# Mutating a nanobody against ribosomal RNA large subunit methyltransferase E

The target is ribosomal RNA large subunit methyltransferase E from an uncultured marine bacterium. The site considered here is a largely helical surface bordered by loops.

Target sequence: MKKIKGVHFIKGDINKLADRSQIYAKMNKADLVLSDIAPNISGIEDVDQANFVEILESILSICSDLLKINGVLVMKFFIGSSYDFSRGKLKQSFSKVATYKPDSSRRSSNEVFFVCNGYKD

Starting nanobody (VHH): QVKLEESGGGLVQAGRSLRLSCAASEHISNFAVMGWFRQAPGKERESVAVIAISSVYTSYADSVKGRFTISRDNAKKTLYLQMNSLKPEDTAVYYCAATTPDDPVKVSWGQGTQVTVSS

A model of the two together, with the target as the first chain:
Amino acid sequence: MKKIKGVHFIKGDINKLADRSQIYAKMNKADLVLSDIAPNISGIEDVDQANFVEILESILSICSDLLKINGVLVMKFFIGSSYDFSRGKLKQSFSKVATYKPDSSRRSSNEVFFVCNGYKD
Amino acid sequence: QVKLEESGGGLVQAGRSLRLSCAASEHISNFAVMGWFRQAPGKERESVAVIAISSVYTSYADSVKGRFTISRDNAKKTLYLQMNSLKPEDTAVYYCAATTPDDPVKVSWGQGTQVTVSS
Repeated sequence: MKKIKGVHFIKGDINKLADRSQIYAKMNKADLVLSDIAPNISGIEDVDQANFVEILESILSICSDLLKINGVLVMKFFIGSSYDFSRGKLKQSFSKVATYKPDSSRRSSNEVFFVCNGYKD
Repeated sequence: QVKLEESGGGLVQAGRSLRLSCAASEHISNFAVMGWFRQAPGKERESVAVIAISSVYTSYADSVKGRFTISRDNAKKTLYLQMNSLKPEDTAVYYCAATTPDDPVKVSWGQGTQVTVSS
């Protein structure tokens, strides 16, 4: 993966986020954080929706270490019963929150991306 | 290995209240998601109330909104379900459920506690 100045990528298994927290605290802050973390699905809808919010909370905690004031977060998310709560939570940390659905999908999909501008701290 | 143990079930008159407890083998902050499910005879197990532990996001089934409240006590390692204004339709075996951040697809279940609401 090509390293891009001013950008932090958060990739990989959600199960390993806690192990990386001490590393993140020592890193320089960036103008952009990109999260490609996808939740594992239990198949129980309400559990999966609640877990999506837990993942969002973890990513916000990482942003406090990795993202500059006025920086941008782009993160994967999924439409469902937790969507409004999650968007509201992001608005507490960012001045603007937009939702984009990728055009590349030819099938019905609940995958979206939050694009969050103006990180407040 | 997560262990969950429900208590507080029983026979109760319609319109009354009951509080279920779920004792966990670990501190509540170690879980990602916890919740209450129920299963009436001949029916599928259904979600009643779920809480995301860190974010405090909660979700309730439409049939229990305004009557049931999920809560926890971290010091006691206990999840609660306060059930007010009980109806005969609430009669079921109630199960506690939890996931951990390390393996959020593996839902751990308690043994269940019977709640019977008489008219």

Residues are numbered sequentially along each chain, not by an antibody scheme. All structures and binding effects are computed predictions, with no experimental measurements behind them. Each variant is made from the best design so far and compared with it. The starting nanobody has no reliable modelled position on the target.

## 1. S55→I

The CDR2 mutation S55→I is predicted to impair binding. It replaces a small hydroxyl side chain with a branched hydrocarbon. Neither version can be placed reliably on the target, so no contact explains the result. The starting design stays.

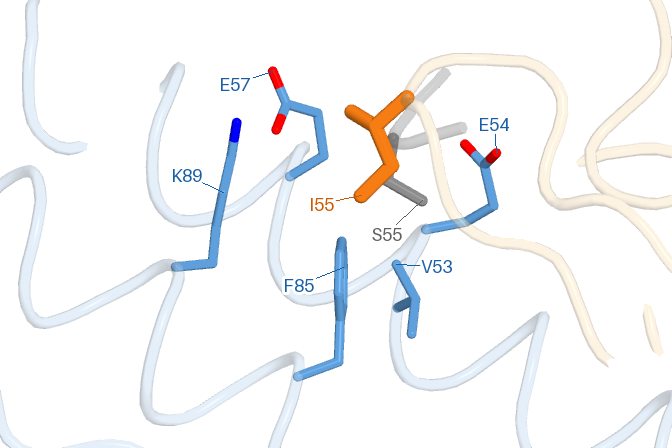
Binder S55→I near target V53, E54 and E57, with the old side chain in gray, the new one in orange and target residues in blue. Only one of the repeated predictions is pictured each time, with dashes for its possible hydrogen bonds; the discussion ignores those that don't recur across predictions.

## 2. A52→S

A52→S, also in CDR2, leaves predicted binding about the same. The added hydroxyl does not settle the nanobody into a definite position, and alanine is kept.

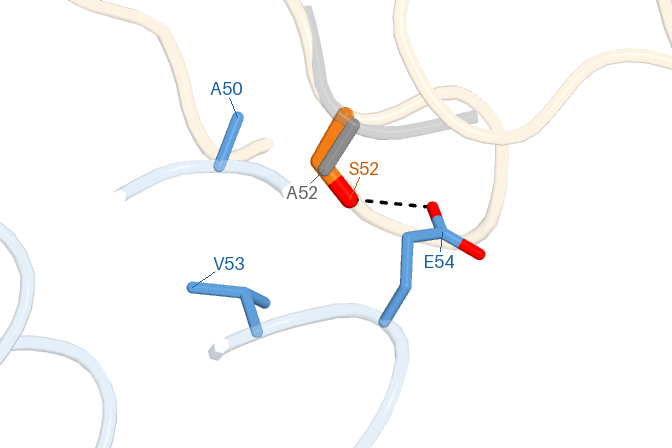
Binder A52→S beside target A50, V53 and E54.

## 3. I53→L + D103→E

With I53→L + D103→E, the variant comes out roughly level in the prediction. Both mutations are conservative, reshaping a hydrophobic side chain in CDR2 and lengthening an acidic one in CDR3. The complex remains uncertain, and neither is adopted.

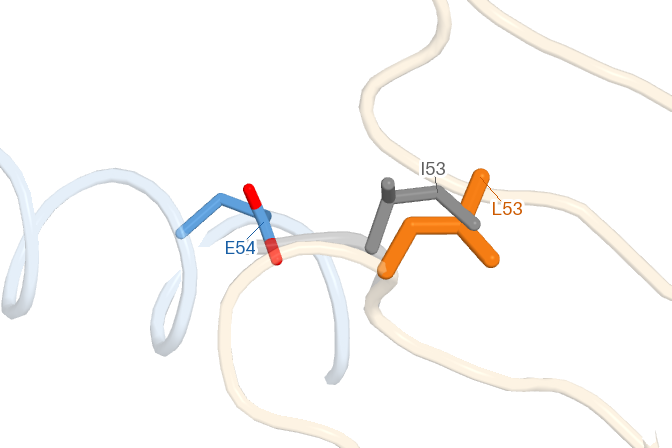
Binder I53→L with target E54.

## 4. P101→K

P101→K in CDR3 comes out far ahead in the prediction. The nanobody now takes a well-defined position, yet K101 makes no consistent contact with the target, so its contacts do not explain the gain. The change in backbone freedom, the added positive charge or both may matter. This becomes the best design so far.

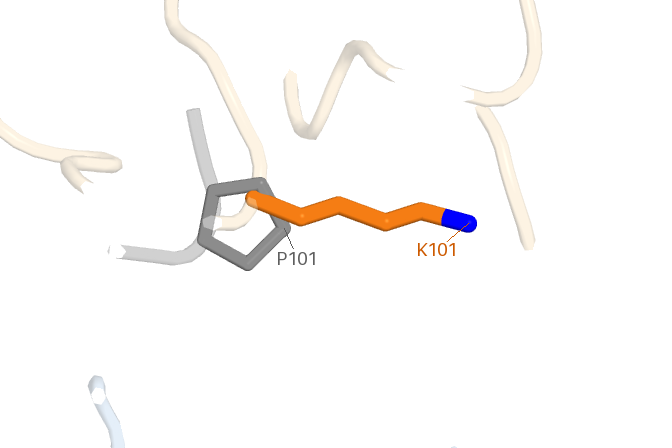
Binder P101→K, with no target residue near enough to be drawn.

## 5. V33→L + T99→P

V33→L + T99→P is predicted to impair binding severely. Beforehand, V33 in CDR1 rests against target V47, A50 and N51, while T99 in CDR3 grazes V47 and N51. Afterward, the nanobody has no dependable placement. Leucine may crowd the helix, or proline may distort CDR3, but the pair cannot be separated. Both are dropped.

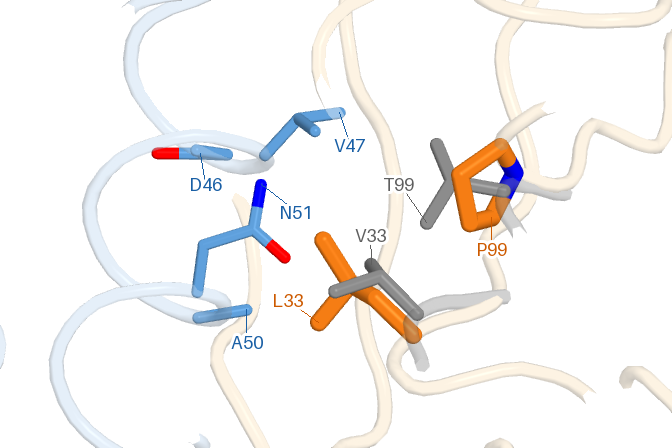
Binder V33→L + T99→P laid onto the earlier design's pose, near target V47, A50 and N51.

## 6. S54→G + P104→R

S54→G + P104→R is predicted to improve binding. In CDR3, P104 lies against target N15 and makes a backbone hydrogen bond to N51. The longer R104 packs against target I14, N51 and I55, hydrogen-bonds to N51 and forms a salt bridge with E54. Arginine plausibly suits this mixed surface because it has a hydrocarbon stem and a charged tip.

In CDR2, G54 gives up serine's hydrogen bonds to target E54 and only brushes E57. Binder S55 shifts its hydrogen bonding from target E54 to E57, binder A52 trades target E54 for V53, and framework F37 meets target V47. Neither mutation is tested alone, and both are carried forward.

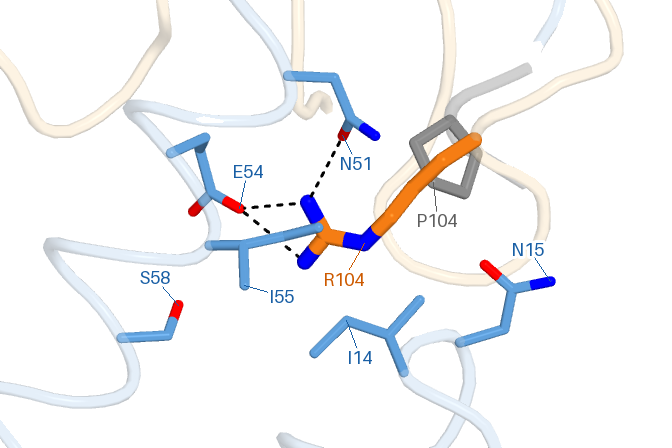
Binder P104→R among target I14, N15, N51, E54 and I55.

## 7. Y57→L + D103→L

The prediction puts Y57→L + D103→L far behind. Y57 in CDR2 covers target A50, V53, S82 and F85, whereas D103 in CDR3 only skims target N15. With both replaced, no reliable complex emerges. Losing the broad aromatic ring seems the likelier cause, though this variant does not isolate it. Neither mutation is kept.

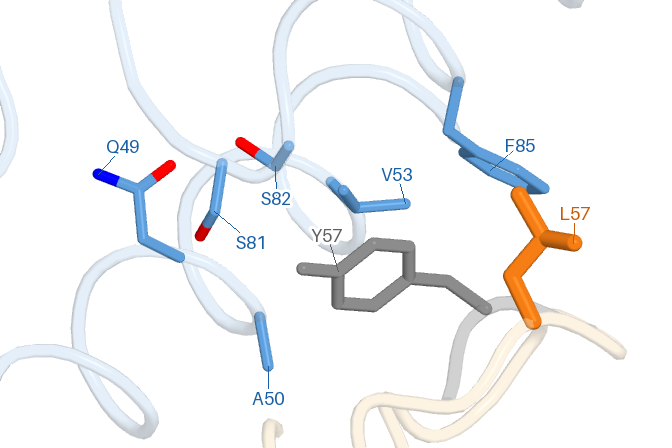
Binder Y57→L superimposed on the earlier design's pose, with target A50, V53, S82 and F85.

## 8. T99→F + K101→R

Together, T99→F + K101→R in CDR3 are predicted to impair binding greatly. F99 packs against target I44 and V47, where threonine makes only slight contact with V47. In the best design so far, K101 now forms a salt bridge with target E54. R101 preserves it and adds a backbone hydrogen bond to target N15.

Elsewhere, CDR2 gains contacts with target E54 but loses its hydrogen bond to E57, and framework F37 and S47 lose their packing against target V47 and D46, respectively. The larger side chains may shift the nanobody, gaining local contacts at a cost to the wider interface. Both are discarded.

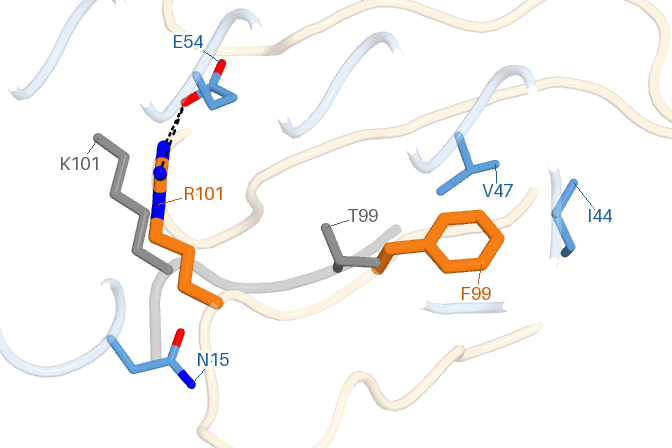
Binder T99→F + K101→R with target N15, I44, V47 and E54.

## 9. D102→R + V105→P

The CDR3 pair D102→R + V105→P comes out ahead in the prediction. Both positions keep their partners: 102 grazes target N15, and 105 lies on the target loop at N40, I41 and S42.

The differences appear in their neighbours. Binder K101 adds packing against target E54. Binder R104 gains a hydrogen bond to the backbone of target I14 and exchanges packing on N51 for packing on N15. Proline may stiffen CDR3 in a useful shape, although the charge reversal at 102 could also contribute. Both mutations enter the best design so far.

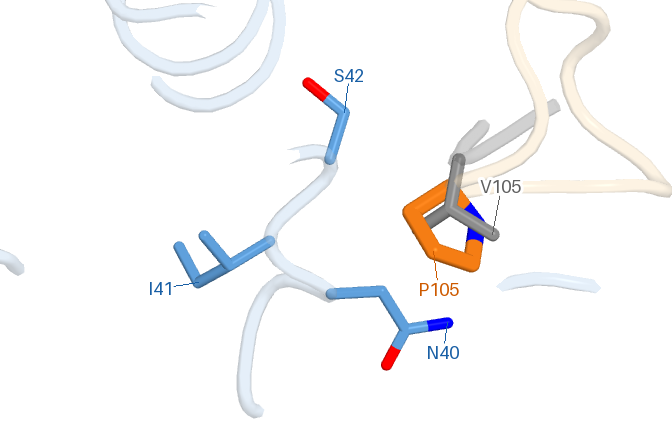
Binder V105→P beside target N40, I41 and S42.

## 10. Y57→A + R102→M

Y57→A + R102→M falls far behind in the prediction. Alanine removes the CDR2 ring that spans target A50, V53, S82 and F85, while methionine replaces a CDR3 arginine that hardly reaches target N15. The nanobody's position becomes uncertain. Suspicion again falls on position 57, with a second mutation clouding the comparison, and the variant is set aside.

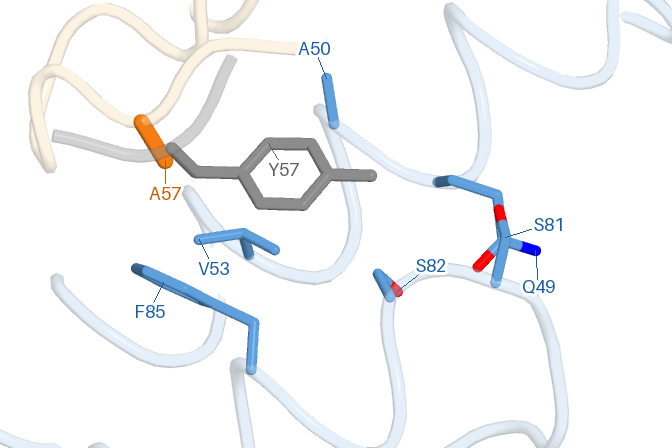
Binder Y57→A laid onto the earlier design's pose, facing target A50, V53, S82 and F85.

## 11. Y57→V

On its own, Y57→V is predicted to impair binding sharply. The defined complex is lost, and here the CDR2 mutation alone is responsible. Taken with the leucine and alanine variants, this suggests that smaller aliphatic side chains cannot replace tyrosine across the largely nonpolar patch of target A50, V53, S82 and F85. Y57 stays.

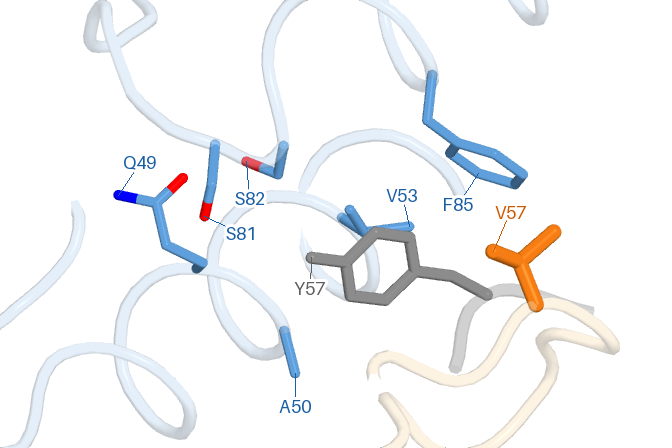
Binder Y57→V overlaid on the earlier design's pose, near target A50, V53, S82 and F85.

## 12. V33→T + R102→S

For V33→T + R102→S, predicted binding is much weaker. T33 in CDR1 keeps valine's contacts with target A50 and N51 but loses V47. S102 in CDR3 brushes target N15 just as arginine does, and binder R104 loses its hydrogen bond to target N51. Threonine has a hydroxyl in place of one valine methyl, which may suit target V47 poorly, though S102 could share the blame. Neither is retained.

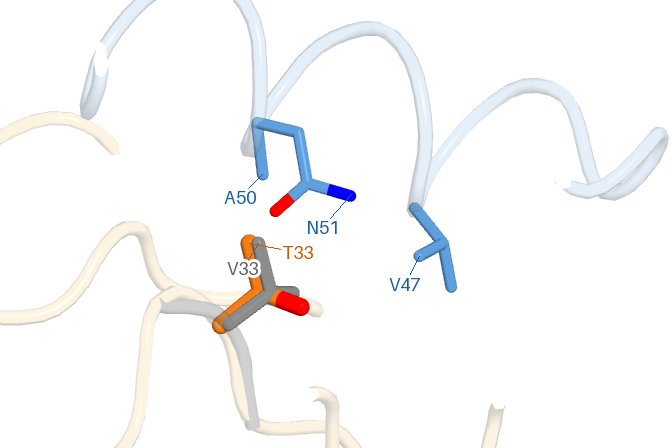
Binder V33→T with target V47, A50 and N51.

## 13. T99→N + P105→T

T99→N + P105→T, both in CDR3, comes out behind in the prediction. N99 remains peripheral, lightly touching target N51 as well as V47. T105 holds target N40 and I41 but loses S42. Binder K101 stops packing against target E54, and binder R104 loses backbone-mediated hydrogen bonds with target I14 and N15. This fits the idea that proline organizes the loop, without proving it. The best design so far is unchanged.

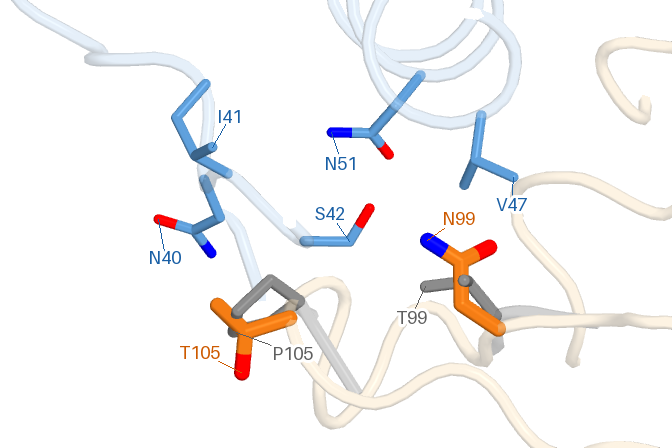
Binder T99→N + P105→T near target N40, I41, S42, V47 and N51.

## 14. K101→I

The single CDR3 mutation K101→I is predicted to impair binding heavily. Lysine lies against target E54 and pairs with its negative charge. Isoleucine cannot form that salt bridge, and the variant has no reliable placement. The benefit of lysine therefore seems to go beyond simply removing the original proline. K101 is kept.

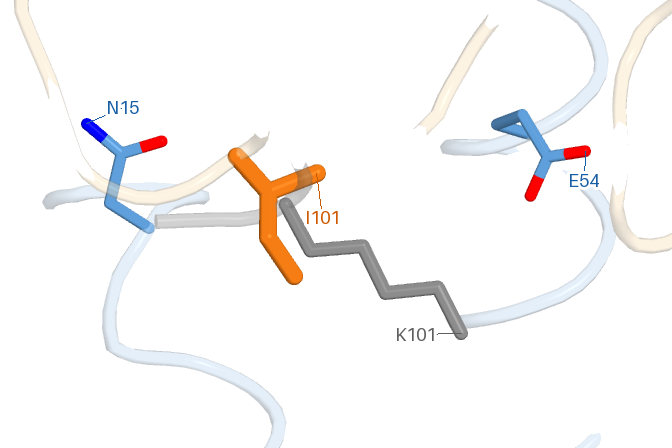
Binder K101→I with target N15 and E54.

## 15. D103→T + R104→G

D103→T + R104→G in CDR3 lands far behind in the prediction. Position 103 grazes target N15 either way. G104 also just skims N15, giving up arginine's network with target I14, N15, N40, N51 and E54. Binder K101 loses its hold on target E54 too, and new CDR2 contacts with that glutamate apparently do not compensate. Removing arginine is the likelier cause, although it is not tested alone. Both mutations are dropped.

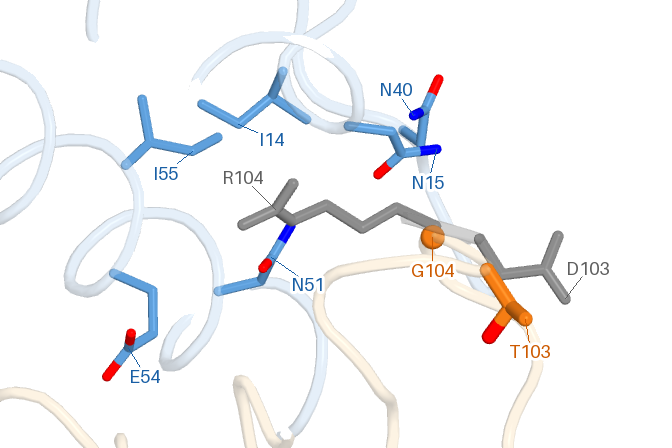
Binder D103→T + R104→G among target I14, N15, N40, N51 and E54.

## 16. K101→A + P105→T

K101→A + P105→T in CDR3 is predicted to impair binding greatly. A101 lacks the salt bridge to target E54 and makes only glancing contact with N15, while T105 again loses target S42. Binder R104 gains packing on target N51 but loses packing on N15 and its hydrogen bond to the I14 backbone. The result echoes variants 13 and 14, so both mutations may contribute. Neither is adopted.

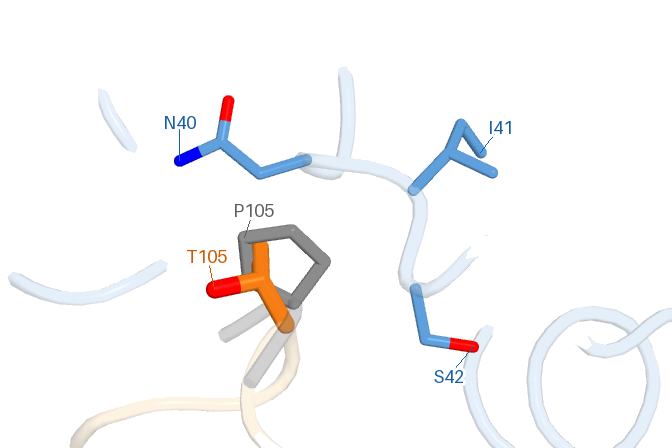
Binder P105→T beside target N40, I41 and S42.

## The resulting design and what the target wants

The overall best is variant 9, carrying S54→G + P101→K + D102→R + P104→R + V105→P. It comes out far ahead of the start in the prediction, with a confidently modelled interface.

Final sequence: QVKLEESGGGLVQAGRSLRLSCAASEHISNFAVMGWFRQAPGKERESVAVIAIGSVYTSYADSVKGRFTISRDNAKKTLYLQMNSLKPEDTAVYYCAATTKRDRPKVSWGQGTQVTVSS

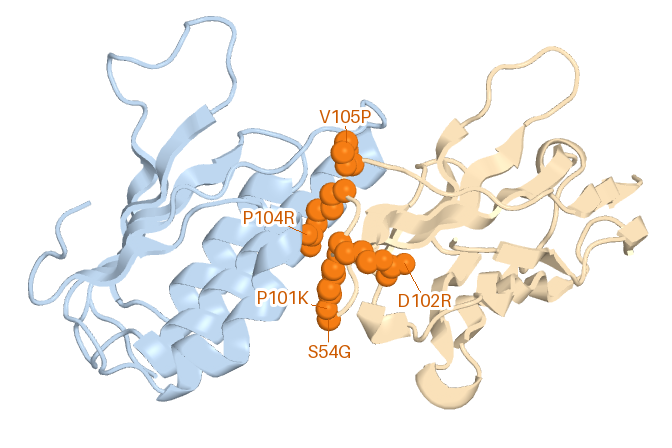
The whole final complex, with the target in pale blue, the binder in pale orange and side chains that differ from the start as orange spheres.

The predictions favor long, positively charged CDR3 side chains that reach target E54: lysine at 101 and arginine at 104, the latter also hydrogen-bonding with target I14, N15 and N51. They favor tyrosine at binder position 57, across target A50, V53, S82 and F85. Single mutations support K101 and Y57, while the case for R104 rests on paired mutations and its contacts.

Paired mutations also point to a compact hydrophobic valine at binder 33, against target V47, A50 and N51, and to proline at binder 105, along the target's N40–S42 loop. Binder G54 and R102 make little contact, and their individual value is unresolved. Binder F37, V107 and W109 supply hydrophobic packing around target I44, while binder S47 and S55 offer hydroxyls to target D46 and E57, respectively.

The predictions argue against aliphatic replacements for binder Y57 or K101. With less certainty about the individual cause, they also disfavor stripping the side chain from 104, leucine or threonine at 33, threonine at 105, and added bulk at 99 and 101 together.